# Editing a nanobody against a Bacillales DUF5405 protein

The surface this nanobody covered, on a DUF5405 domain-containing protein from Bacillales, was mostly helical, with a loop along one side. It mixed hydrophobic side chains with polar and charged ones.

Target sequence: MNNTILKSNKNTYFVKYPINAHCEAEEILGYPITQLNDKNAGMFTFRTLMYVGLKYAGKVVPMEQAGDIMQEVIADKGMEYFTNEISKAISKSLTQQNNNTYKHNNGKKR

Starting nanobody: QVQLQESGGGLVQAGGSLRLSCAASGSISRYANMGWYRQAPGKQREFVAISRVVGTLYAGSVKGRFTISRDNAKNTVYLQMNSLEPEDTAVYYCNVNDGDDDYWGQGTQVTVSA

In silico complex, binder last:
């Protein structure tokens, strides 16, 4: 329902970034997804995001296969499409976390 | 409900500069993607620049001349446009995407005279 769609010419892929995807990506990258910027958002970062996004949308594949799917989408739809859709998926997860976990402010914890 | 208000457009000679602002009313996630698109007469709306969770992106035609920035405390995104060319003439639209919804401003006219 809340999956983001990534399309190639022949396939449709789904990604999402629940808290566990953020945790797993952070372990692989060495920093939280919320600290992404122009300097650290390279191909390793995007492959990691593709891997965890696919996994937590129900498609568990090896990291190399996540890279192959990423290459397929980029070849068919372009880098701008790919990175924009990934960014939207991450923005959605972070917005939903704030709405569900920290209503109106970041001061309360559970 | 988010409402977007662009400002800063106008008439400028080629080689000049303008700074566009887009202020968002209402609650905007600091993780929202905020950016600029433009539409010249008779053309489709095209991407210009966007500040995203995964990093800033520029259209090739504006890279090096335009700079996007944002002030999350003011819910405002800016577009600094330097070295303007007549081909930059368009209505510039602010866009905010929080992953679920797209919001668009009403647009601000930029006209670059030769």

All structures and binding effects described here came from computation, not experiment. Numbering runs sequentially along each chain, without an antibody scheme. Every edit was to the nanobody, and each design was compared with the template, the best design up to that point.

## Arg52Thr, Val54Ile and Asp100Gln

In CDR2, Arg52 hydrogen-bonded to target Thr83 and Asn84, while Val54 lay against target Leu36, Phe46 and Ser87. In CDR3, Asp100 formed a salt bridge with target Lys92.

The combination was predicted to be beneficial and became the template. Ile54 additionally reached target Leu49, Thr83 and Ile86, while Thr52 and Gln100 rested against target Ser87 and Lys92, respectively. Fuller hydrophobic packing may have outweighed the lost polar bonds, though no edit was isolated.

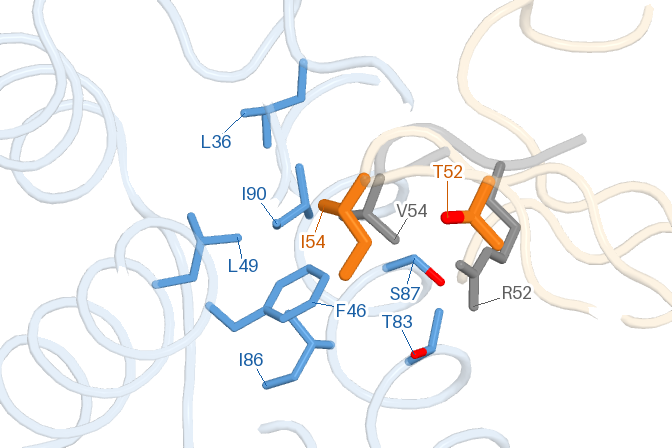
Val54Ile and Arg52Thr near target Leu36, Phe46 and Ser87, with old side chains gray, new ones orange and target residues blue. Dashes in these pictures mark polar contacts in a single prediction; some don't hold up in repeat predictions, and the text doesn't count them.

## Thr52Glu, Thr56Met and Asn97Tyr

Thr52 touched target Ser87, Thr56 made a backbone hydrogen bond to target Asp38, and CDR3's Asn97 leaned on target Lys88.

The predicted effect was strongly deleterious. No reliable binding mode emerged, so contacts could not identify the cause.

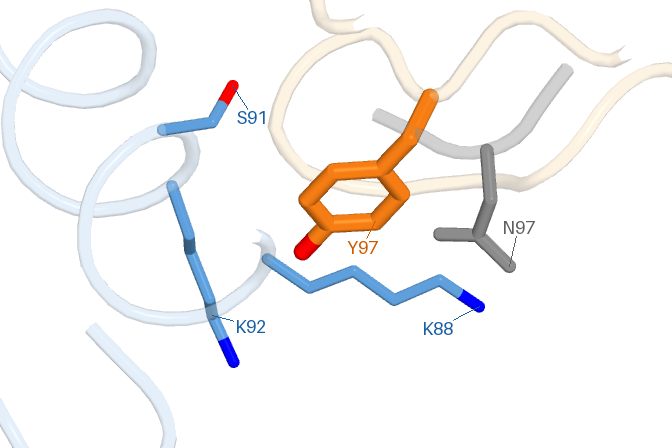
Asn97Tyr beside target Lys88, Ser91 and Lys92.

## Ala32Arg and Leu57Ile

Ala32 in CDR1 only grazed target Ser91, and Leu57 in CDR2 lay against target Met79 and Glu80.

This pair was predicted to be deleterious. Arg32 gained no real contact, and Ile57 traded its neighbors for target Thr83. Earlier branching of the side chain may have fitted this template less well.

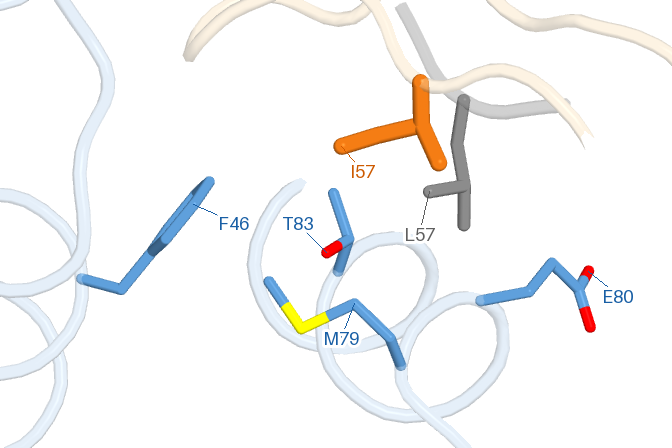
Leu57Ile near target Met79, Glu80 and Thr83.

## Tyr31Leu and Ile54Val

CDR1's Tyr31 covered target Thr34, Ser91 and Leu94, while Ile54 sat in the patch around target Leu36 and Phe46.

Shrinking both was predicted to be strongly deleterious. The placement became uncertain, perhaps because two hydrophobic anchors were reduced at once.

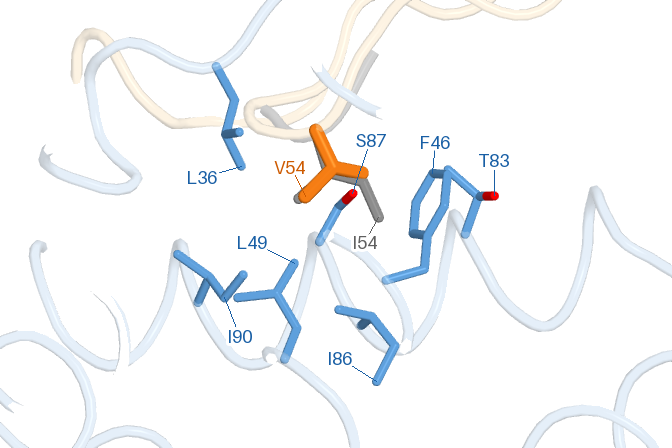
Ile54Val among target Leu36, Phe46, Leu49 and Ile86.

## Leu57Lys and Gly99Phe

Leu57 contacted target Met79 and Glu80, and CDR3's Gly99 skimmed target Lys88, Ser91 and Lys92.

These edits were predicted to be severely deleterious, leaving no dependable pose. A lysine near target Glu80 might look attractive, but any benefit was not apparent alongside Phe99.

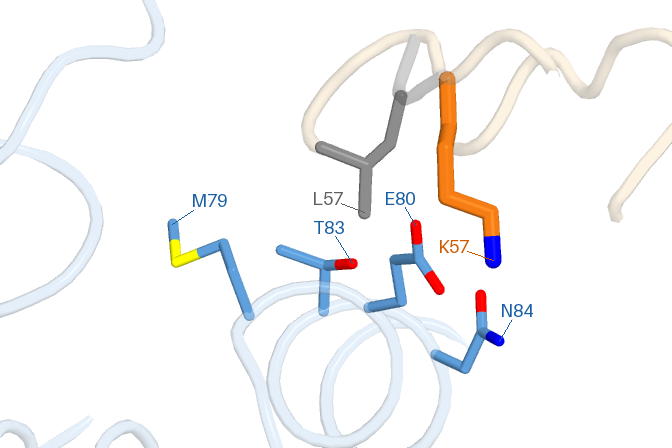
Leu57Lys near target Met79, Glu80 and Asn84.

## Ile50Tyr and Val53Met

In CDR2, Ile50 hardly reached target Asn84, while Val53 rested on target Ser87 and Ile90.

The outcome was predicted to be strongly deleterious. Yet Tyr50 packed against target Asn84, and Met53 reached target Ile33, Ile90 and Leu94. These plausible contacts did not explain the decline.

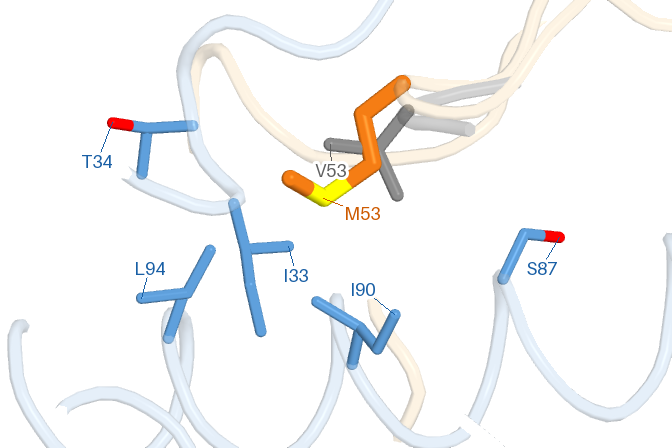
Val53Met near target Ile33, Ile90 and Leu94.

## Ala32Arg, Gly55Val and Leu57Ile

Ala32 and CDR2's Gly55 lightly brushed target Ser91 and Asp38, respectively. Leu57 lay on target Met79 and Glu80.

Together the edits were predicted to be neutral, so the template stayed. Arg32 had no stable partner, Ile57 met target Thr83, and Val55 packed against target Asp38 and Phe46. Only Val55 distinguished this from the earlier Ala32Arg and Leu57Ile design, so its packing probably offset that pair's cost.

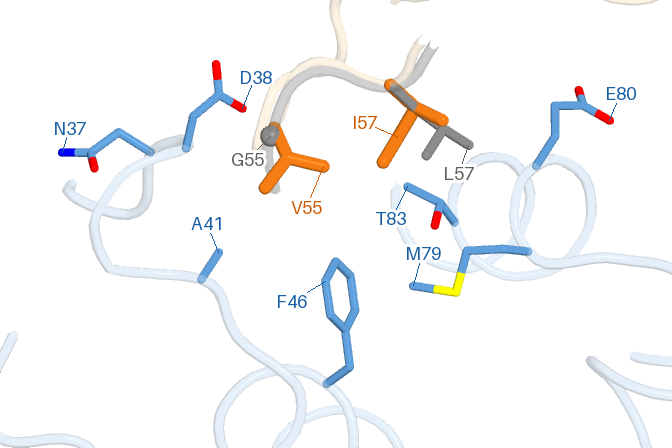
Gly55Val and Leu57Ile near target Asp38, Phe46 and Thr83.

## Ser29Asp and Tyr31Phe

CDR1's Ser29 was at the fringe of target Thr95, and Tyr31 covered target Thr34, Ser91 and Leu94.

The pair was predicted to be deleterious. Asp29 touched target Thr95 and hydrogen-bonded to target Asn98. Phe31 kept the backbone bond to target Ser91 but no longer packed there. Removing the hydroxyl or adding a charge could have been responsible.

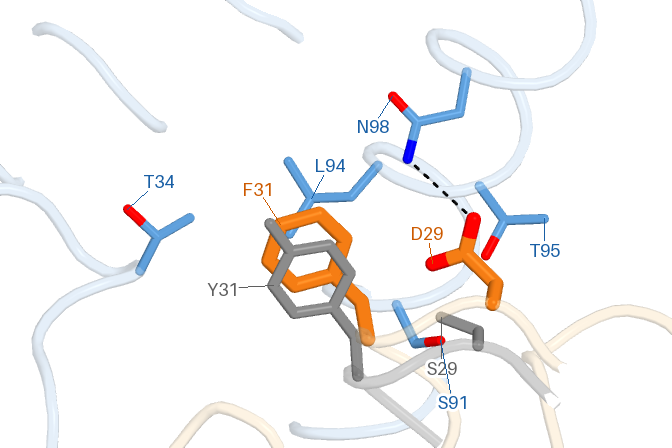
Ser29Asp and Tyr31Phe near target Ser91, Leu94 and Asn98.

## Asn33Pro and Gly99Glu

Asn33 in CDR1 hydrogen-bonded to target Asn84 and Ser87, while Gly99 sat loosely by target Lys88 and Lys92.

A strongly deleterious effect was predicted, with no trustworthy pose. Proline cannot make those side-chain bonds and may have distorted the loop, though Glu99 could also have contributed.

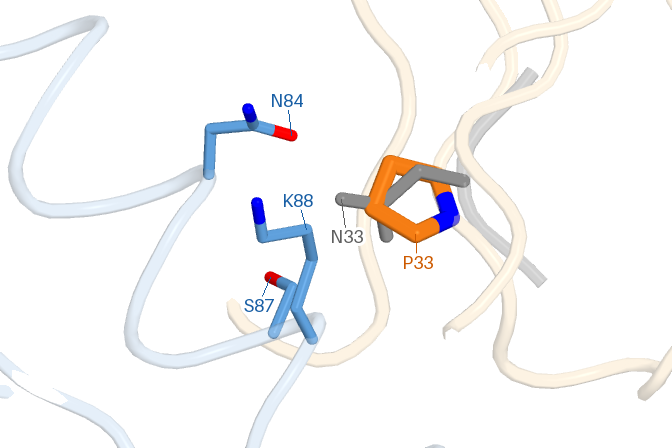
Asn33Pro near target Asn84, Ser87 and Lys88.

## Asn97Tyr and Asp98Tyr

In CDR3, Asn97 touched target Lys88, and Asp98 made a backbone hydrogen bond to target Ser91.

The two tyrosines were predicted to be deleterious. Tyr97 covered target Lys88 and Ser91, and Tyr98 met target Thr95. The backbone bond disappeared, and losing an acid near the target's lysines may also have hurt.

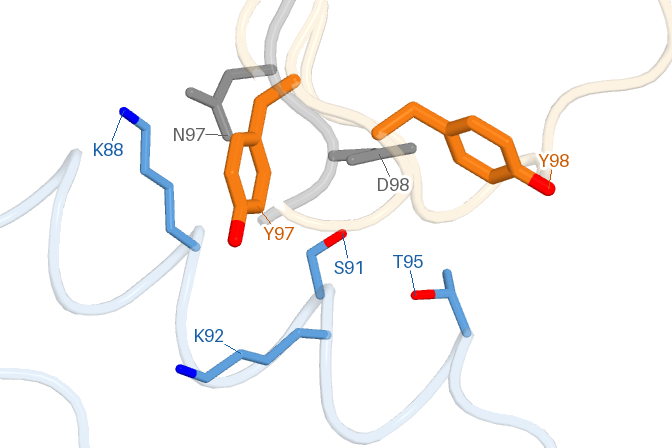
Asn97Tyr and Asp98Tyr along target Lys88, Ser91 and Thr95.

## Thr56Tyr and Leu57Val

Thr56 had a backbone hydrogen bond to target Asp38, and Leu57 rested on target Met79 and Glu80.

This design, too, was predicted to be deleterious. Tyr56 kept the bond and added packing on target Asp38, while Val57 touched target Glu80 and Thr83. The shorter valine may have filled its space less well, but the contacts were inconclusive.

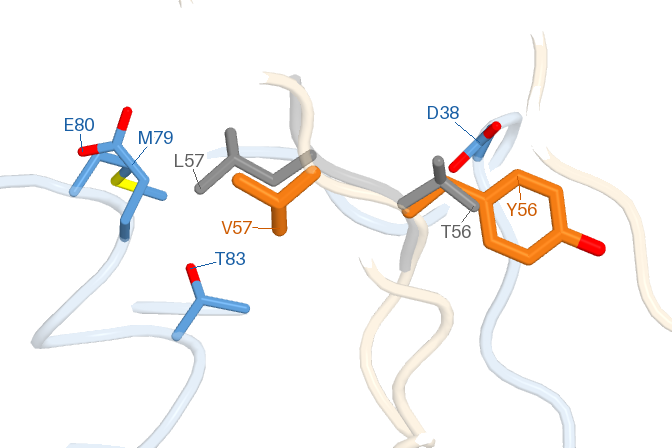
Thr56Tyr and Leu57Val near target Asp38, Glu80 and Thr83.

## Ile54Val and Gln100Asp

Ile54 occupied the hydrophobic patch around target Phe46, and Gln100 leaned on target Lys92.

Restoring both starting residues was predicted to be deleterious. Asp100 regained its salt bridge, but Val54 held only target Leu36 and Phe46. An exposed ion pair, competing with water, probably could not replace that packing.

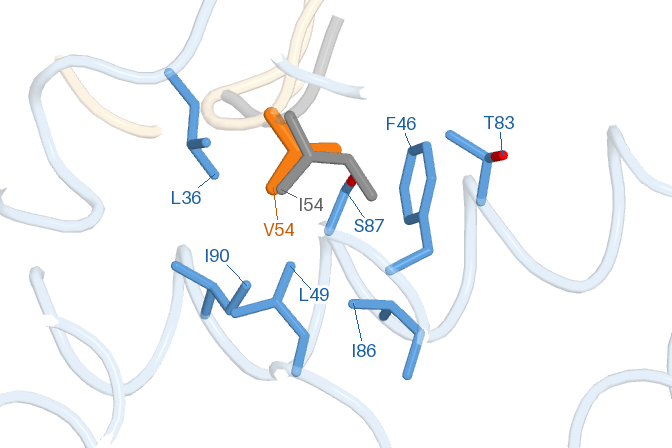
Ile54Val near target Leu36, Phe46, Leu49 and Ile86.

## Gly99Pro and Gln100His

Gly99 made only glancing contact around target Lys92, which Gln100 packed against.

The change was predicted to be neutral and was not kept. Pro99 took over the packing on target Lys92, while His100 had no consistent partner, suggesting an even trade.

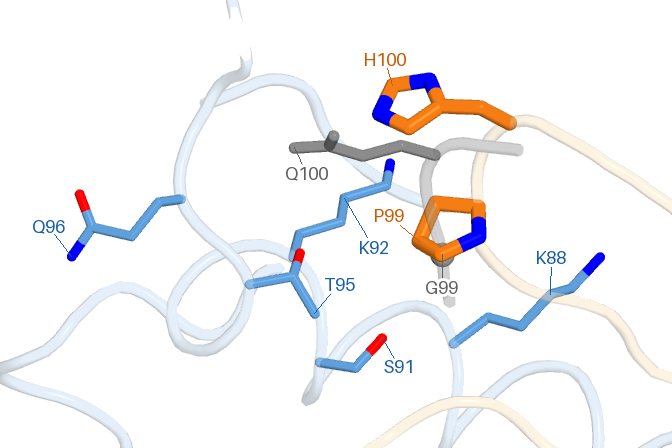
Gly99Pro and Gln100His near target Lys92, Thr95 and Gln96.

## Ile50Met and Gly55Val

Ile50 and Gly55 scarcely touched target Asn84 and Asp38, respectively.

This pair was predicted to be beneficial and became the template. Val55 again packed against target Asp38 and Phe46, plausibly extending the hydrophobic contact beside Ile54. Met50 remained marginal to the interface, so any contribution was probably indirect.

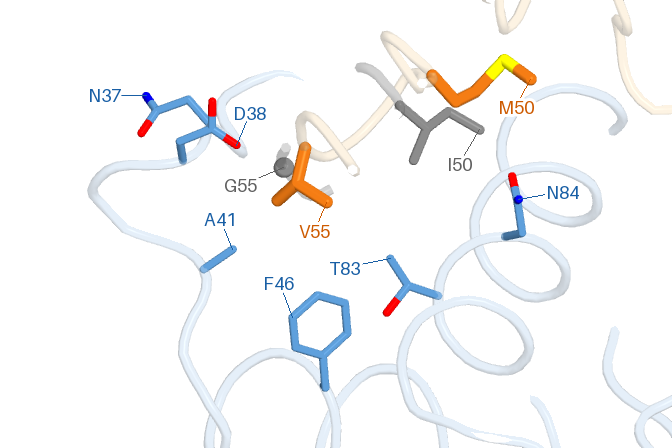
Ile50Met and Gly55Val near target Asp38, Phe46 and Asn84.

## Ala32Arg and Leu57Ile with Met50 and Val55

Ala32 still grazed target Ser91, while Leu57 now lay against target Thr83 and Asn84.

Here the pair was predicted to be beneficial, and it was carried forward. Ile57 spanned target Glu80, Thr83 and Asn84, Arg32 stayed peripheral, and nanobody Tyr31 gained a hydrogen bond to target Asn98. Only Met50 separated this design from the earlier neutral triple edit, so it may have helped seat CDR2.

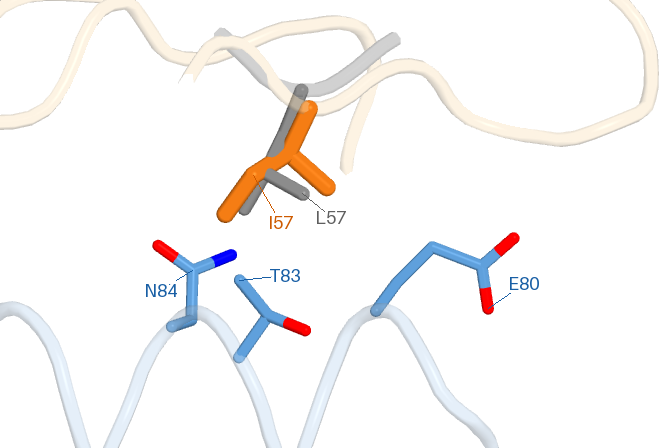
Leu57Ile against target Glu80, Thr83 and Asn84.

## Tyr31Arg, Ile54Val and Ala59Leu

Tyr31 contacted target Ser91, Leu94 and Asn98, and Ile54 packed against target Leu36, Phe46, Ser87 and Ile90. Ala59 in CDR2 barely reached target Glu80.

The trio was predicted to be strongly deleterious, and no convincing pose remained. Altering both apparent anchors was again a likely cause, although Leu59 could not be excluded.

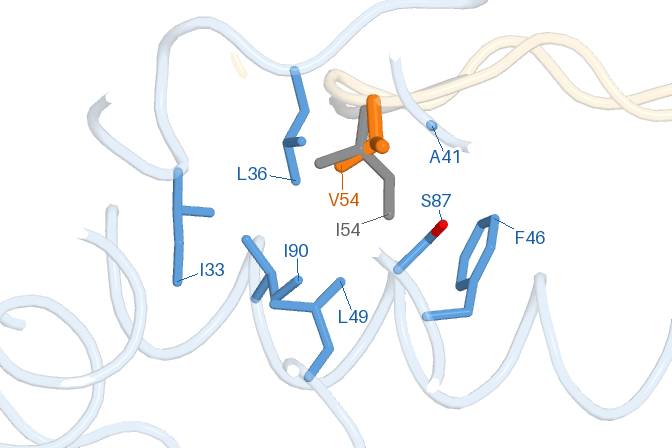
Ile54Val, with the variant laid onto the earlier design's pose, near target Leu36, Phe46 and Ile90.

## The overall best design

The best design carried Ala32Arg, Ile50Met, Arg52Thr, Val54Ile, Gly55Val, Leu57Ile and Asp100Gln. It was predicted to be a large improvement on the start, with a confidently modelled interface.

Final nanobody: QVQLQESGGGLVQAGGSLRLSCAASGSISRYRNMGWYRQAPGKQREFVAMSTVIVTIYAGSVKGRFTISRDNAKNTVYLQMNSLEPEDTAVYYCNVNDGQDDYWGQGTQVTVSA

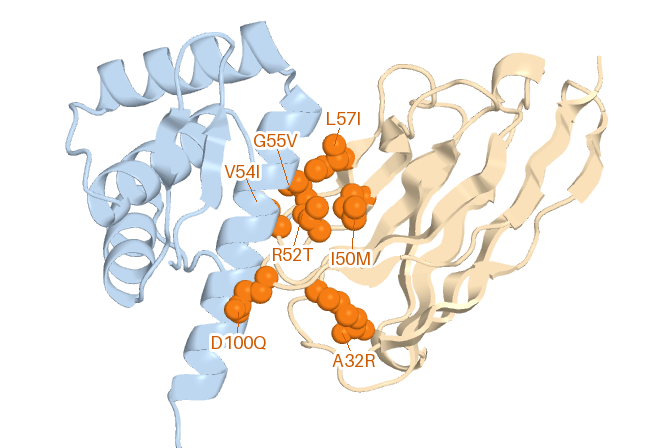
The whole final complex, with the target pale blue, the nanobody pale orange and side chains differing from the start as orange spheres.

## What this target wanted

The predictions favored branched hydrophobic side chains in CDR2: Ile54 against target Leu36, Phe46 and Ile90, flanked by Val53 on target Ile90 and Val55 on target Phe46. Ile57 suited the stretch from target Glu80 to Asn84, but came out ahead only alongside Arg32, Met50 and Val55.

Nanobody Tyr31 supplied a ring for target Leu94 and a hydrogen bond to target Asn98. Smaller polar residues completed the modelled interface: Ser29, Thr52 and Thr56 bonded to target Thr95, Ser87 and Asp38, respectively, and the Asp98 backbone held target Ser91 and Lys92. A salt bridge from nanobody position 100 was dispensable.

The predictions disfavored designs that shortened Ile54, replaced Tyr31, put proline at 33, or added aromatic bulk at nanobody positions 50, 56 or 97 to 99. Because those edits always came with others, they were warnings rather than individual verdicts.